Biochemist: The target is an N-acetyltransferase domain-containing protein, and the site poses a mixed problem. Nonpolar and aromatic side chains lie among lysines, arginines and acids, so a binder has to deal with greasy surface and with charges of both signs. The binder has 77 residues: a long helix 1, a loop, then helix 2. These are the sequences.

Target: MINLKSLDRKNWIQCARLSLDESQKDYVAPNVYSIAESKVEEHYCPRVICFNNDVIGFLMYCVETDPPDKTLFWLFRFMIDKNNQAKGYGTAALQMAIDEIFSKGAKRIRTMYKSSNHCAEKLYKKLGFIETGEYDECGDIILELNISLQKNAN

Starting binder: SEEEEEKEEEIEWLKEILKELIKELIKYIKKNGNKSDKSSKKFKYSRGPSLSELKELIKALEKLYKKLGGDLEDIYN

This is the structural model for those sequences.
Amino acid sequence: MINLKSLDRKNWIQCARLSLDESQKDYVAPNVYSIAESKVEEHYCPRVICFNNDVIGFLMYCVETDPPDKTLFWLFRFMIDKNNQAKGYGTAALQMAIDEIFSKGAKRIRTMYKSSNHCAEKLYKKLGFIETGEYDECGDIILELNISLQKNAN
Amino acid sequence: SEEEEEKEEEIEWLKEILKELIKELIKYIKKNGNKSDKSSKKFKYSRGPSLSELKELIKALEKLYKKLGGDLEDIYN
């Protein structure tokens, strides 16, 4: 069973030591960096991805602050450990994060991916993310998921 | 009191985590070096940090560690 947990004393080092294949290391900041950022950035929300009691991944999201917009969130860090990929765990974890973010009052969720990361592209688009036509300062493609489209999907 | 002991225990946990995070970031710098010294806009980037961003983060963690009563010699000795 996939679940999201807050960072704590018991899980943070396991999370920091998760690994990606060499080909994927440029897709996301190392987890130790993201964990450290979460200790000094109060609006960053880190989440440990677990399969049962096993730490298998990490994600982090935050509310937009420049300028402040409580309806816009960024899901800007996401990884699944190399030995746990391609099992549907990423889809489940991201859906749980999406639900959590919307429950906090978000109306839009943005994410980004490096253009060579075809797996992330397919995953985000499967979850309903749509290209914005914008790129971030690293050249990553920006996607957006709007709450009104999900409510009208029935 | 029990409430004061729990608060002190939480502060000690945070100090321990901050110390270990600083040590792990320093190990990361030594192992990987500077990947790129690009833009300092880091809040919404998915990708890895520059050396200057790593150094700024370590300084911020050191400030927090000291604010909680930590001694930097415990990290660097």
């Amino acid at each position: 069973m996939i679940n999201l947990k807050s960072l704590d004393r018991k899980n943070w080092i396991q999370c920091a030591r998760l690994s990606l294949d060499e080909s994927q290391k440029d897709y996301v900041a190392p987890n130790v960096y993201s964990i450290a950022e979460s200790k000094v950035e109060e609006h960053y929300c880190p989440r440990v991805i677990c399969f049962n009691n096993d730490v298998i991944g990490f994600l982090m999201y935050c509310v937009e602050t420049d300028p402040p917009d409580k309806t816009l969130f960024w899901l800007f860090r996401f990884m699944i450990d190399k030995n746990n990929q391609a099992k549907g765990y990423g889809t489940a974890a991201l859906q749980m994060a999406i639900d959590e973010i919307f429950s906090k009052g978000a109306k839009r969720i943005r994410t980004m991916y490096k253009s060579s990361n075809h797996c992330a592209e397919k995953l985000y688009k499967k979850l309903g993310f749509i290209e914005t036509g914008e790129y971030d300062e690293c050249g990553d493609i920006i996607l957006e998921l709007n709450i009104s489209l999900q409510k009208n999907a029935n | 009191s029990e409430e004061e002991e729990e608060k002190e225990e939480e502060i000690e946990w945070l100090k321990e985590i901050l110390k270990e995070l600083i040590k792990e970031l320093i190990k990361y710098i030594k192992k990987n070096g500077n990947k790129s010294d690009k833009s300092s806009k880091k809040f919404k980037y998915s990708r890895g940090p520059s050396l200057s961003e790593l150094k700024e983060l370590i300084k911020a963690l050191e400030k927090l560690y000291k604010k909680l009563g930590g001694d930097l010699e415990d990290i660097y000795n």

Structural biologist: On the target, W12, Y33, A36 and V40 offer nonpolar surface, R17 and K39 are basic, and E37, E137 and D140 are acidic. The structures and the binding outcomes we discuss are all computed, plausible guesses from a prediction model, and none has been measured in a laboratory.

Biochemist: Start with the mutant E24R/L57R. In helix 1, the binder's E24 forms a salt bridge with the target's R17. In helix 2, the binder's L57 rests against the target's Y33, A36 and E37. What do two arginines do?

Structural biologist: The mutant ranks worse than the starting design, which remains the best design so far. R57 gains salt bridges to the target's E37 and E41 but no longer touches A36. R24 lies against the target's V32 and close to R17. Two positive charges near each other probably cost something there, though the pair can't be separated.

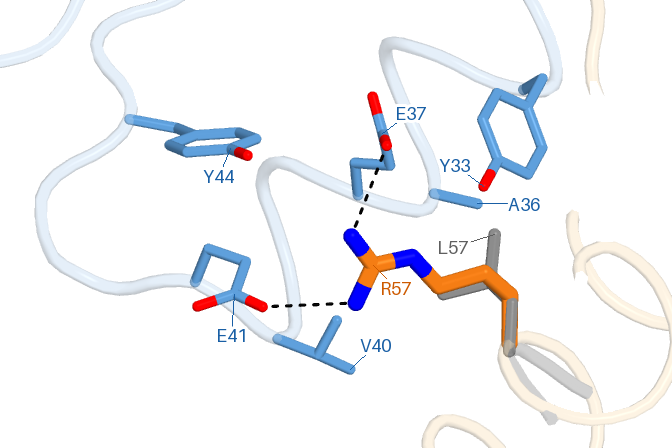
Close-up of L57R, with the old side chain in gray, the new one in orange and target residues including Y33, A36, E37 and E41 in blue. Each close-up shows one of several predicted models, with close polar atoms joined by dashes; the description keeps to bonds found in a majority of the models.

Biochemist: Next is K42D/P49Y, both in the loop. The binder's K42 has no steady target contact, while P49 sits against the target's Y33. Tyrosine is larger and aromatic. Does that matter?

Structural biologist: Predicted affinity falls, so the starting design is kept. Y49 actually touches more of the target: A29, P30 and Y33. D42 still has no steady contact, and the binder's Y45 gains a hydrogen bond to the target's T65. The contacts don't explain the loss.

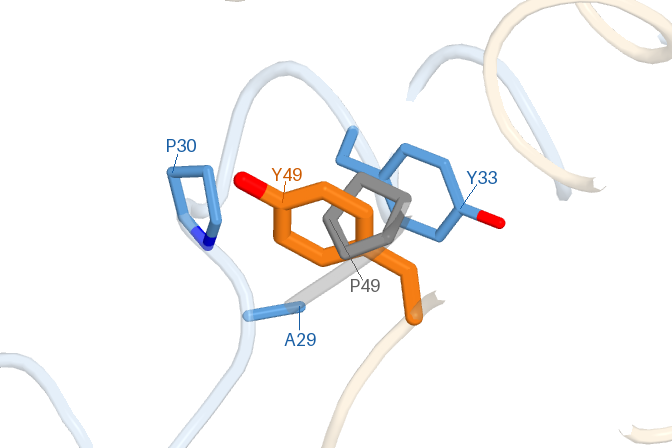
Close-up of P49Y beside the target's A29, P30 and Y33.

Biochemist: Then F43P/G48T, also in the loop. The binder's F43 makes no steady contact, and G48 only grazes the target's A29.

Structural biologist: This mutant is predicted to strengthen binding, and both substitutions are carried forward in the new best design so far. P43 now lies against the target's C138, while T48 just brushes D26. The new nonpolar contact at position 43 may help, but the two changes were made together.

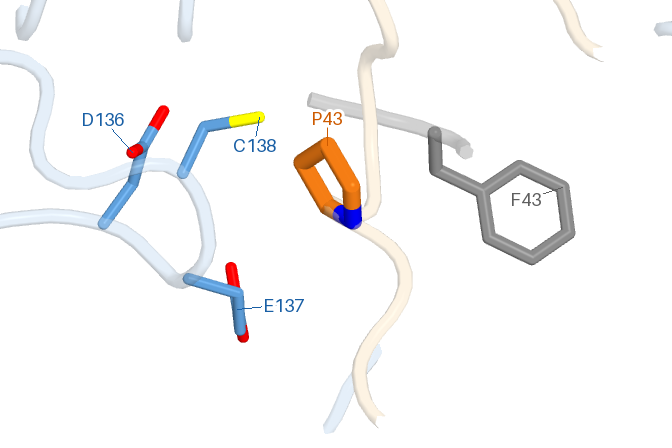
Close-up of F43P near the target's D136, E137 and C138, with the old binder laid onto the new pose.

Biochemist: On that background comes N32H/L64Y. The binder's N32, in helix 1, has no steady target contact. L64, in helix 2, only skims the target's K39.

Structural biologist: The mutant ranks about level with the best design so far, which stays unchanged. H32 still meets nothing steadily, and Y64 touches K39 as lightly as leucine did. Both positions seem too far out of the interface for these swaps to matter much.

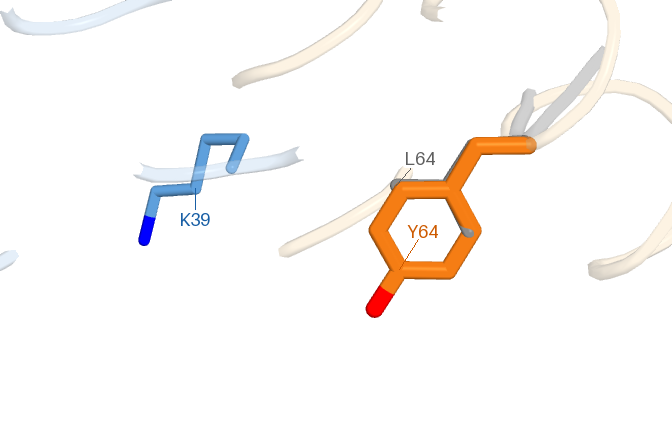
Close-up of L64Y and the target's K39.

Biochemist: Now Y45M/E53V. The binder's loop residue Y45 lies against the target's Y44, C62, W74 and F76. E53, in helix 2, hardly meets Y33. Can methionine stand in for the tyrosine?

Structural biologist: The mutant ranks far worse, and the best design so far is retained. M45 loses all four of those neighbors, touching C138 instead and making a backbone hydrogen bond to the target's R77. V53 still only grazes Y33. Losing an aromatic ring from an aromatic-rich pocket is the likeliest cause.

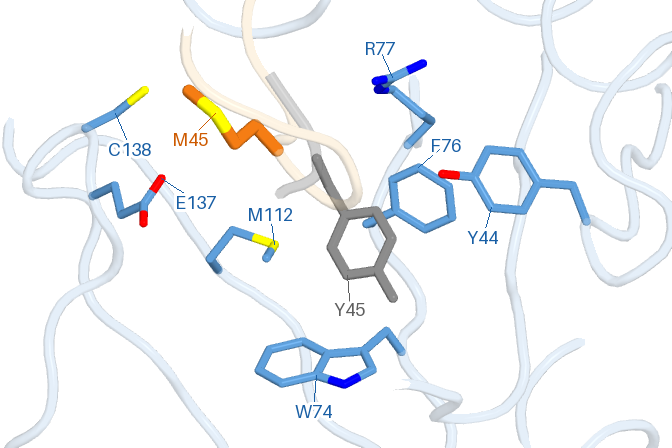
Close-up of Y45M among target residues including Y44, W74, F76 and C138.

Biochemist: What about L21A/P49E? The binder's L21, in helix 1, covers the target's W12, I35 and A36. P49, in the loop, touches P30 and Y33.

Structural biologist: The pair is computed to be unfavorable, and neither substitution is kept. A21 has only slight contact with W12, V32 and A36. E49 keeps Y33 and meets A29, but leaves P30. Alanine is probably too small to cover what leucine covered, though E49 may share the blame.

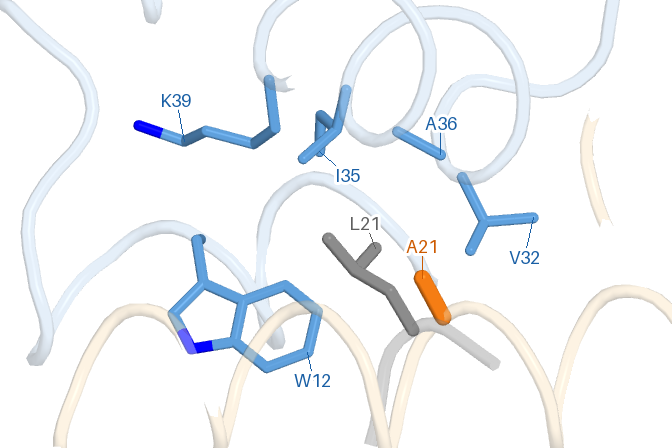
Close-up of L21A near the target's W12, V32, I35, A36 and K39.

Biochemist: Take E24D/R47I. The binder's E24 pairs with the target's R17. R47, in the loop, has a salt bridge to the target's D140 and a side-chain hydrogen bond to the backbone of D26, and it also touches Y27, V28 and K114.

Structural biologist: Predicted affinity falls again, leaving the best design so far in place. D24 lies against V32 and no longer pairs with R17. I47 still touches Y27 and D140, and adds M112 and Y113, but it cannot form a salt bridge. Losing the arginine's charge beside D140 is a reasonable suspect.

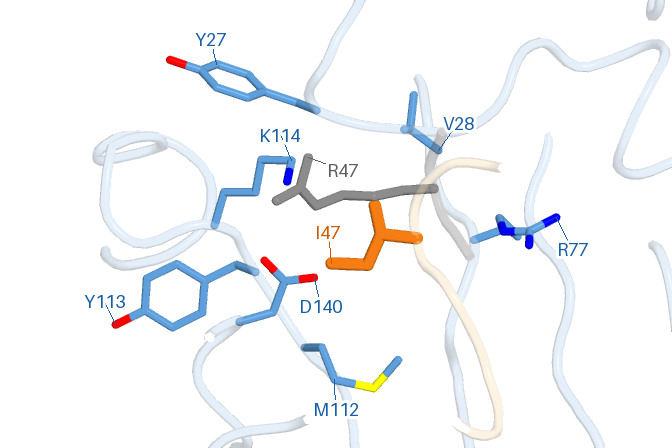
Close-up of R47I near target residues including Y27, V28, K114 and D140.

Biochemist: L25M/P49I keeps both positions nonpolar. The binder's L25, in helix 1, sits against the target's V32, and P49 against P30 and Y33.

Structural biologist: It ranks far worse and is set aside. M25 moves to Y33 and A36, while I49 touches A29 and Y33 rather than P30 and Y33. The binder's K44 even gains contact with the target's D66. Nothing in these contacts accounts for so large a drop.

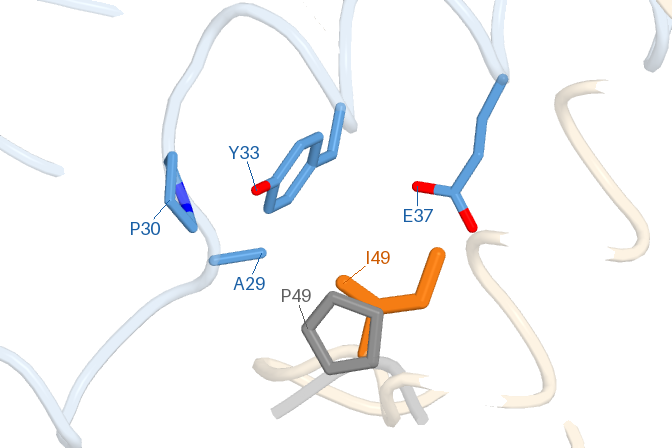
Close-up of P49I near the target's A29, P30, Y33 and E37.

Biochemist: And E24D/P49N? The same E24 salt bridge to the target's R17 is involved, along with P49's contacts to P30 and Y33.

Structural biologist: This mutant is predicted to weaken binding severely, so the best design so far stands. D24 scarcely reaches V32, N49 has only faint contact with A29 and Y33, and the binder's R47 lets go of Y27 and V28. A small, polar asparagine probably covers this nonpolar patch poorly, but D24 changed too.

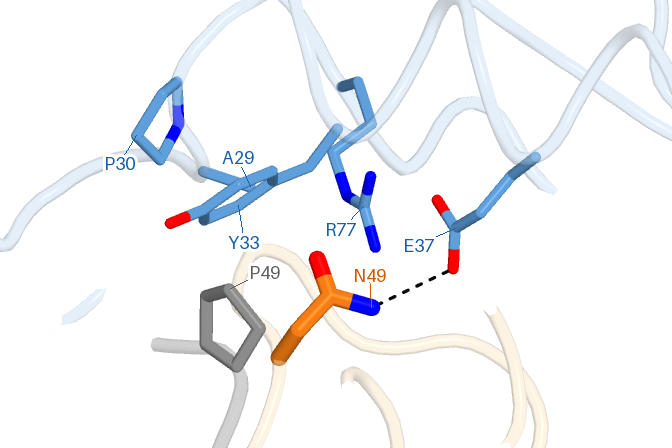
Close-up of P49N near target residues including A29, P30 and Y33.

Biochemist: Consider K41S/L57F. The binder's loop residue K41 lies against the target's E137, and L57, in helix 2, against Y33, A36 and E37. Phenylalanine stays nonpolar but is bulkier.

Structural biologist: The mutant ranks far worse, and L57 and K41 both stay. S41 barely reaches E137. F57 keeps all of leucine's contacts and adds V40, yet elsewhere the binder's L18 loses K39 and P49 loses P30. The larger ring may crowd its neighbors, though the loss of K41's charge beside E137 could also count.

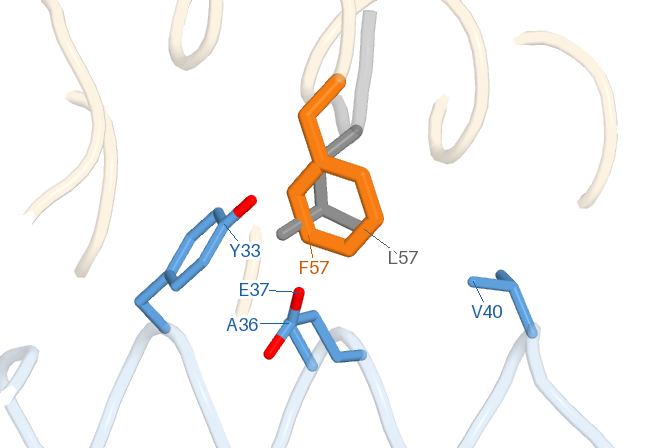
Close-up of L57F with the target's Y33, A36, E37 and V40.

Biochemist: Next, S46K/R47H in the loop. The backbone of the binder's S46 hydrogen-bonds to the target's R77, and R47 holds D140 and D26 as before.

Structural biologist: Predicted affinity falls, and the best design so far is unchanged. K46 keeps the backbone hydrogen bond to R77. H47 retains Y27 and a hydrogen bond to D140, but loses the salt bridge and the link to D26. Histidine is shorter than arginine and less reliably charged, which may explain much of the loss.

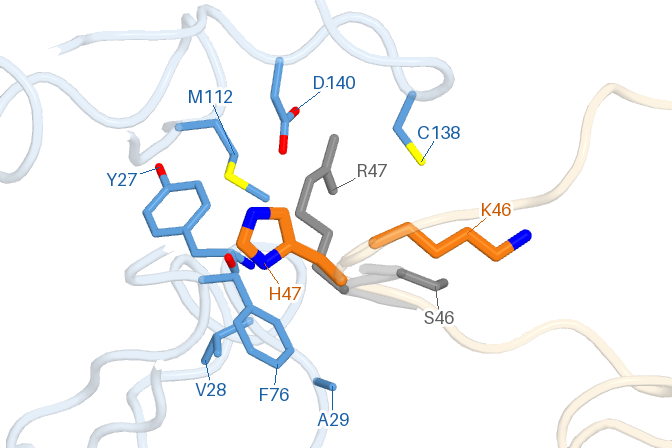
Close-up of R47H and S46K near target residues including Y27, V28, A29 and D140.

Biochemist: Now E24V/P49M. Valine gives up the salt bridge between the binder's E24 and the target's R17. Methionine replaces P49, which touches P30 and Y33.

Structural biologist: The mutant ranks better, and both substitutions go forward in a new best design so far. V24 lies against V32, and M49 keeps both P30 and Y33. Elsewhere, the binder's E10 gains a salt bridge to K39 and W13 reaches L7 and W12, while L21 loses W12 and I35. Nonpolar side chains may suit V32, P30 and Y33, but that can't be the whole story: I49 was nonpolar too, and its mutant did badly.

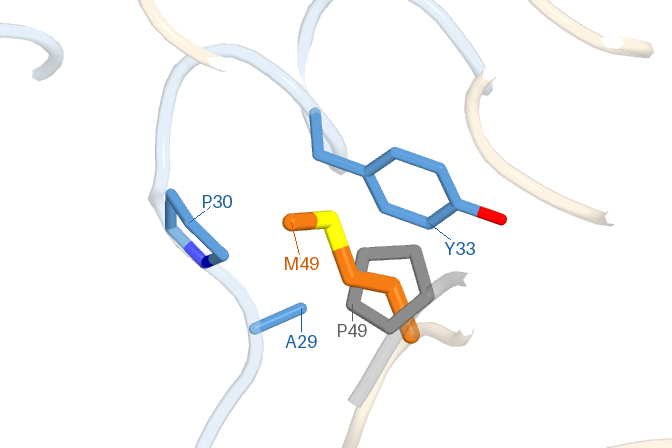
Close-up of P49M beside the target's A29, P30 and Y33.

Biochemist: From that design, try K44M/L61D. The binder's loop residue K44 lies against the target's D66. L61, in helix 2, only lightly touches A36, K39 and V40.

Structural biologist: It is predicted to weaken binding by a wide margin, so neither change is adopted. The binder shifts on the target. D61 has no steady contact, M44 makes a backbone hydrogen bond to R77, and the binder's P43 loses D136 and C138. An acid at position 61 suits nonpolar A36 and V40 poorly, but losing K44's charge near D66 may matter as well.

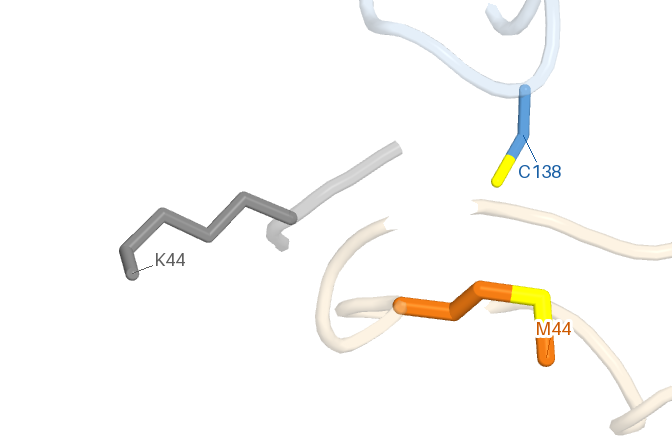
Close-up of K44M near the target's C138, with the old binder laid onto the new pose.

Biochemist: E20K/R47L changes two charges. In helix 1, the binder's E20 touches the target's W12 and I13 and forms a salt bridge with R17. R47 again has its salt bridge to D140.

Structural biologist: The mutant ranks far worse, and the best design so far keeps both charged residues. The model can't place the binder reliably, so there are no new contacts to read. Each substitution removes a charge that had an opposite partner, and K20 would bring a positive charge toward R17. That is a likely reason, not a demonstrated one.

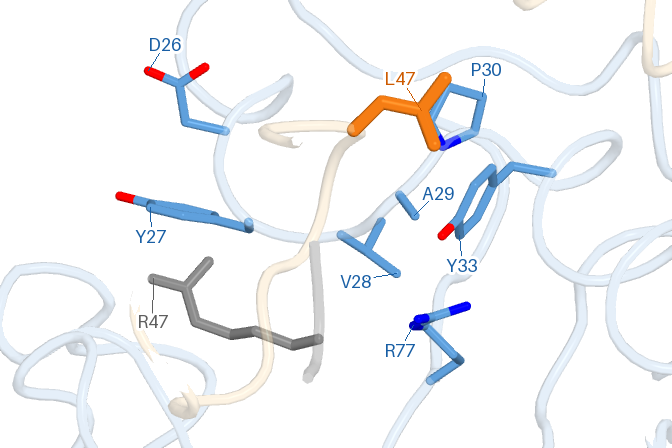
Close-up of R47L near target residues including D26, Y27, Y33 and R77, with the variant laid onto the earlier design's pose.

Biochemist: Next is E20D/P43A. Aspartate keeps E20's charge, and alanine keeps position 43 nonpolar. The binder's E20 has the contacts just described, and P43 touches the target's D136, E137 and C138.

Structural biologist: Predicted affinity falls steeply, and the best design so far is left alone. D20 keeps W12 but loses I13 and the salt bridge to R17. A43 keeps only D136. Both replacements are smaller, so shortened reach is the simplest explanation, with no way to apportion it.

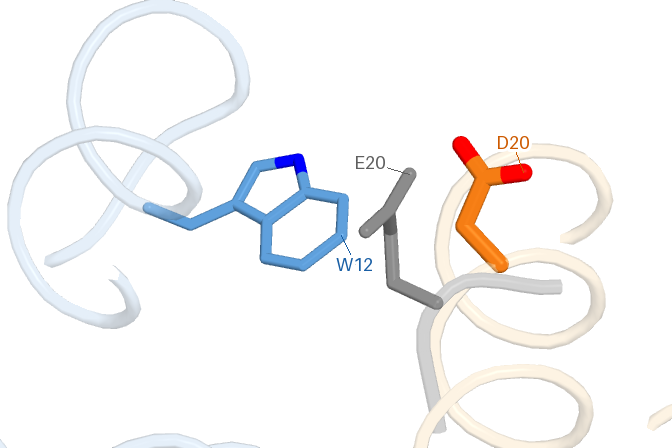
Close-up of E20D near the target's W12, with the old binder laid onto the new pose.

Biochemist: L14D/L57E puts acids at two leucines. The binder's L14, in helix 1, sits against the target's K39, and L57 against Y33, A36 and E37.

Structural biologist: The combination is computed to be strongly unfavorable and isn't carried forward. D14 does gain a salt bridge to K39, but the binder's E10 loses its own, and W13 comes away from L7 and W12. E57 keeps its three neighbors while bringing a negative charge close to E37, so repulsion there probably contributes.

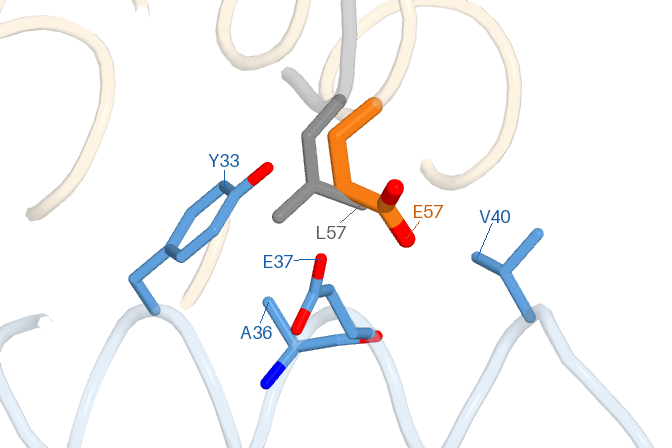
Close-up of L57E with the target's Y33, A36, E37 and V40.

Biochemist: And A60L/L61E, in helix 2? The binder's A60 only brushes the target's V40, and L61 lightly meets A36, K39 and V40.

Structural biologist: This one ranks far worse, so the best design so far holds. L60 touches V40 no more firmly than alanine did, and E61 lies against A36. In helix 1, E10 loses K39 and both W13 and E16 lose W12. A charged glutamate beside nonpolar A36 is a plausible problem, though L60 can't be cleared.

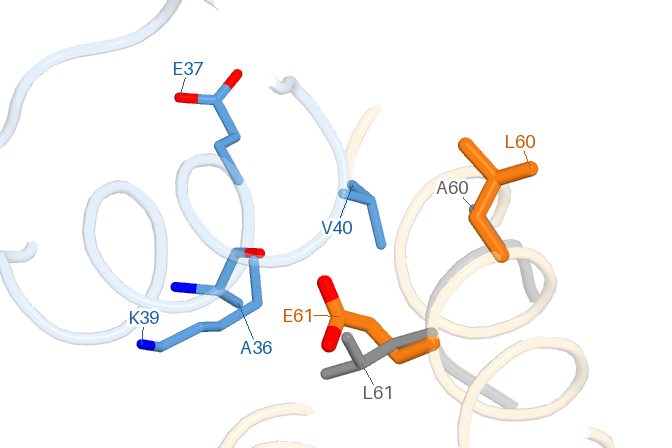
Close-up of L61E and A60L near the target's A36, E37, K39 and V40.

Biochemist: Which design is the overall best, then?

Structural biologist: The one carrying F43P/G48T and E24V/P49M. It ranks far better than the starting design, and its interface is modelled with confidence. Whether it really binds is unknown.

Final binder: SEEEEEKEEEIEWLKEILKELIKVLIKYIKKNGNKSDKSSKKPKYSRTMSLSELKELIKALEKLYKKLGGDLEDIYN

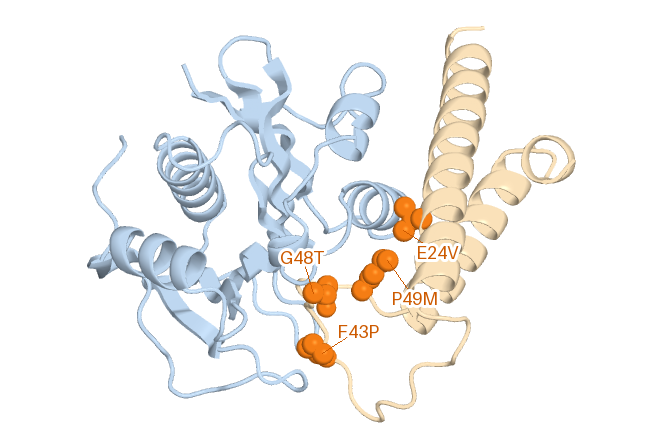
The whole final complex, with the target in pale blue, the binder in pale orange and the side chains that differ from the start as orange spheres.

Biochemist: So what does this target want from a binder?

Structural biologist: The predictions favor a nonpolar core with charges matched around it. In helix 1, L21 should stay large enough to cover V32, Y33 and A36 on the target, and E20 should keep both its charge and its length to reach R17. At position 24, valine against V32 is favored, while mutants with arginine or aspartate there rank worse.

In helix 2, leucine is the best choice seen at position 57. Arginine, glutamate and phenylalanine all appear in poorer mutants, so extra contacts or a new salt bridge are no guarantee. Avoid acids at position 61.

In the loop, keep an aromatic residue at 45 for the pocket around W74 and F76, and arginine at 47 for D140 and D26. Isoleucine, histidine and leucine at 47 all accompany losses. Proline at 43 and methionine at 49 are favored, though each arrived with a partner and position 49 is hard to read: tyrosine, glutamate, isoleucine and asparagine all appear in weaker mutants. Lysines at 41 and 44, near E137 and D66, look worth keeping.

Since every mutant changed two positions, each lesson about a single residue remains an inference.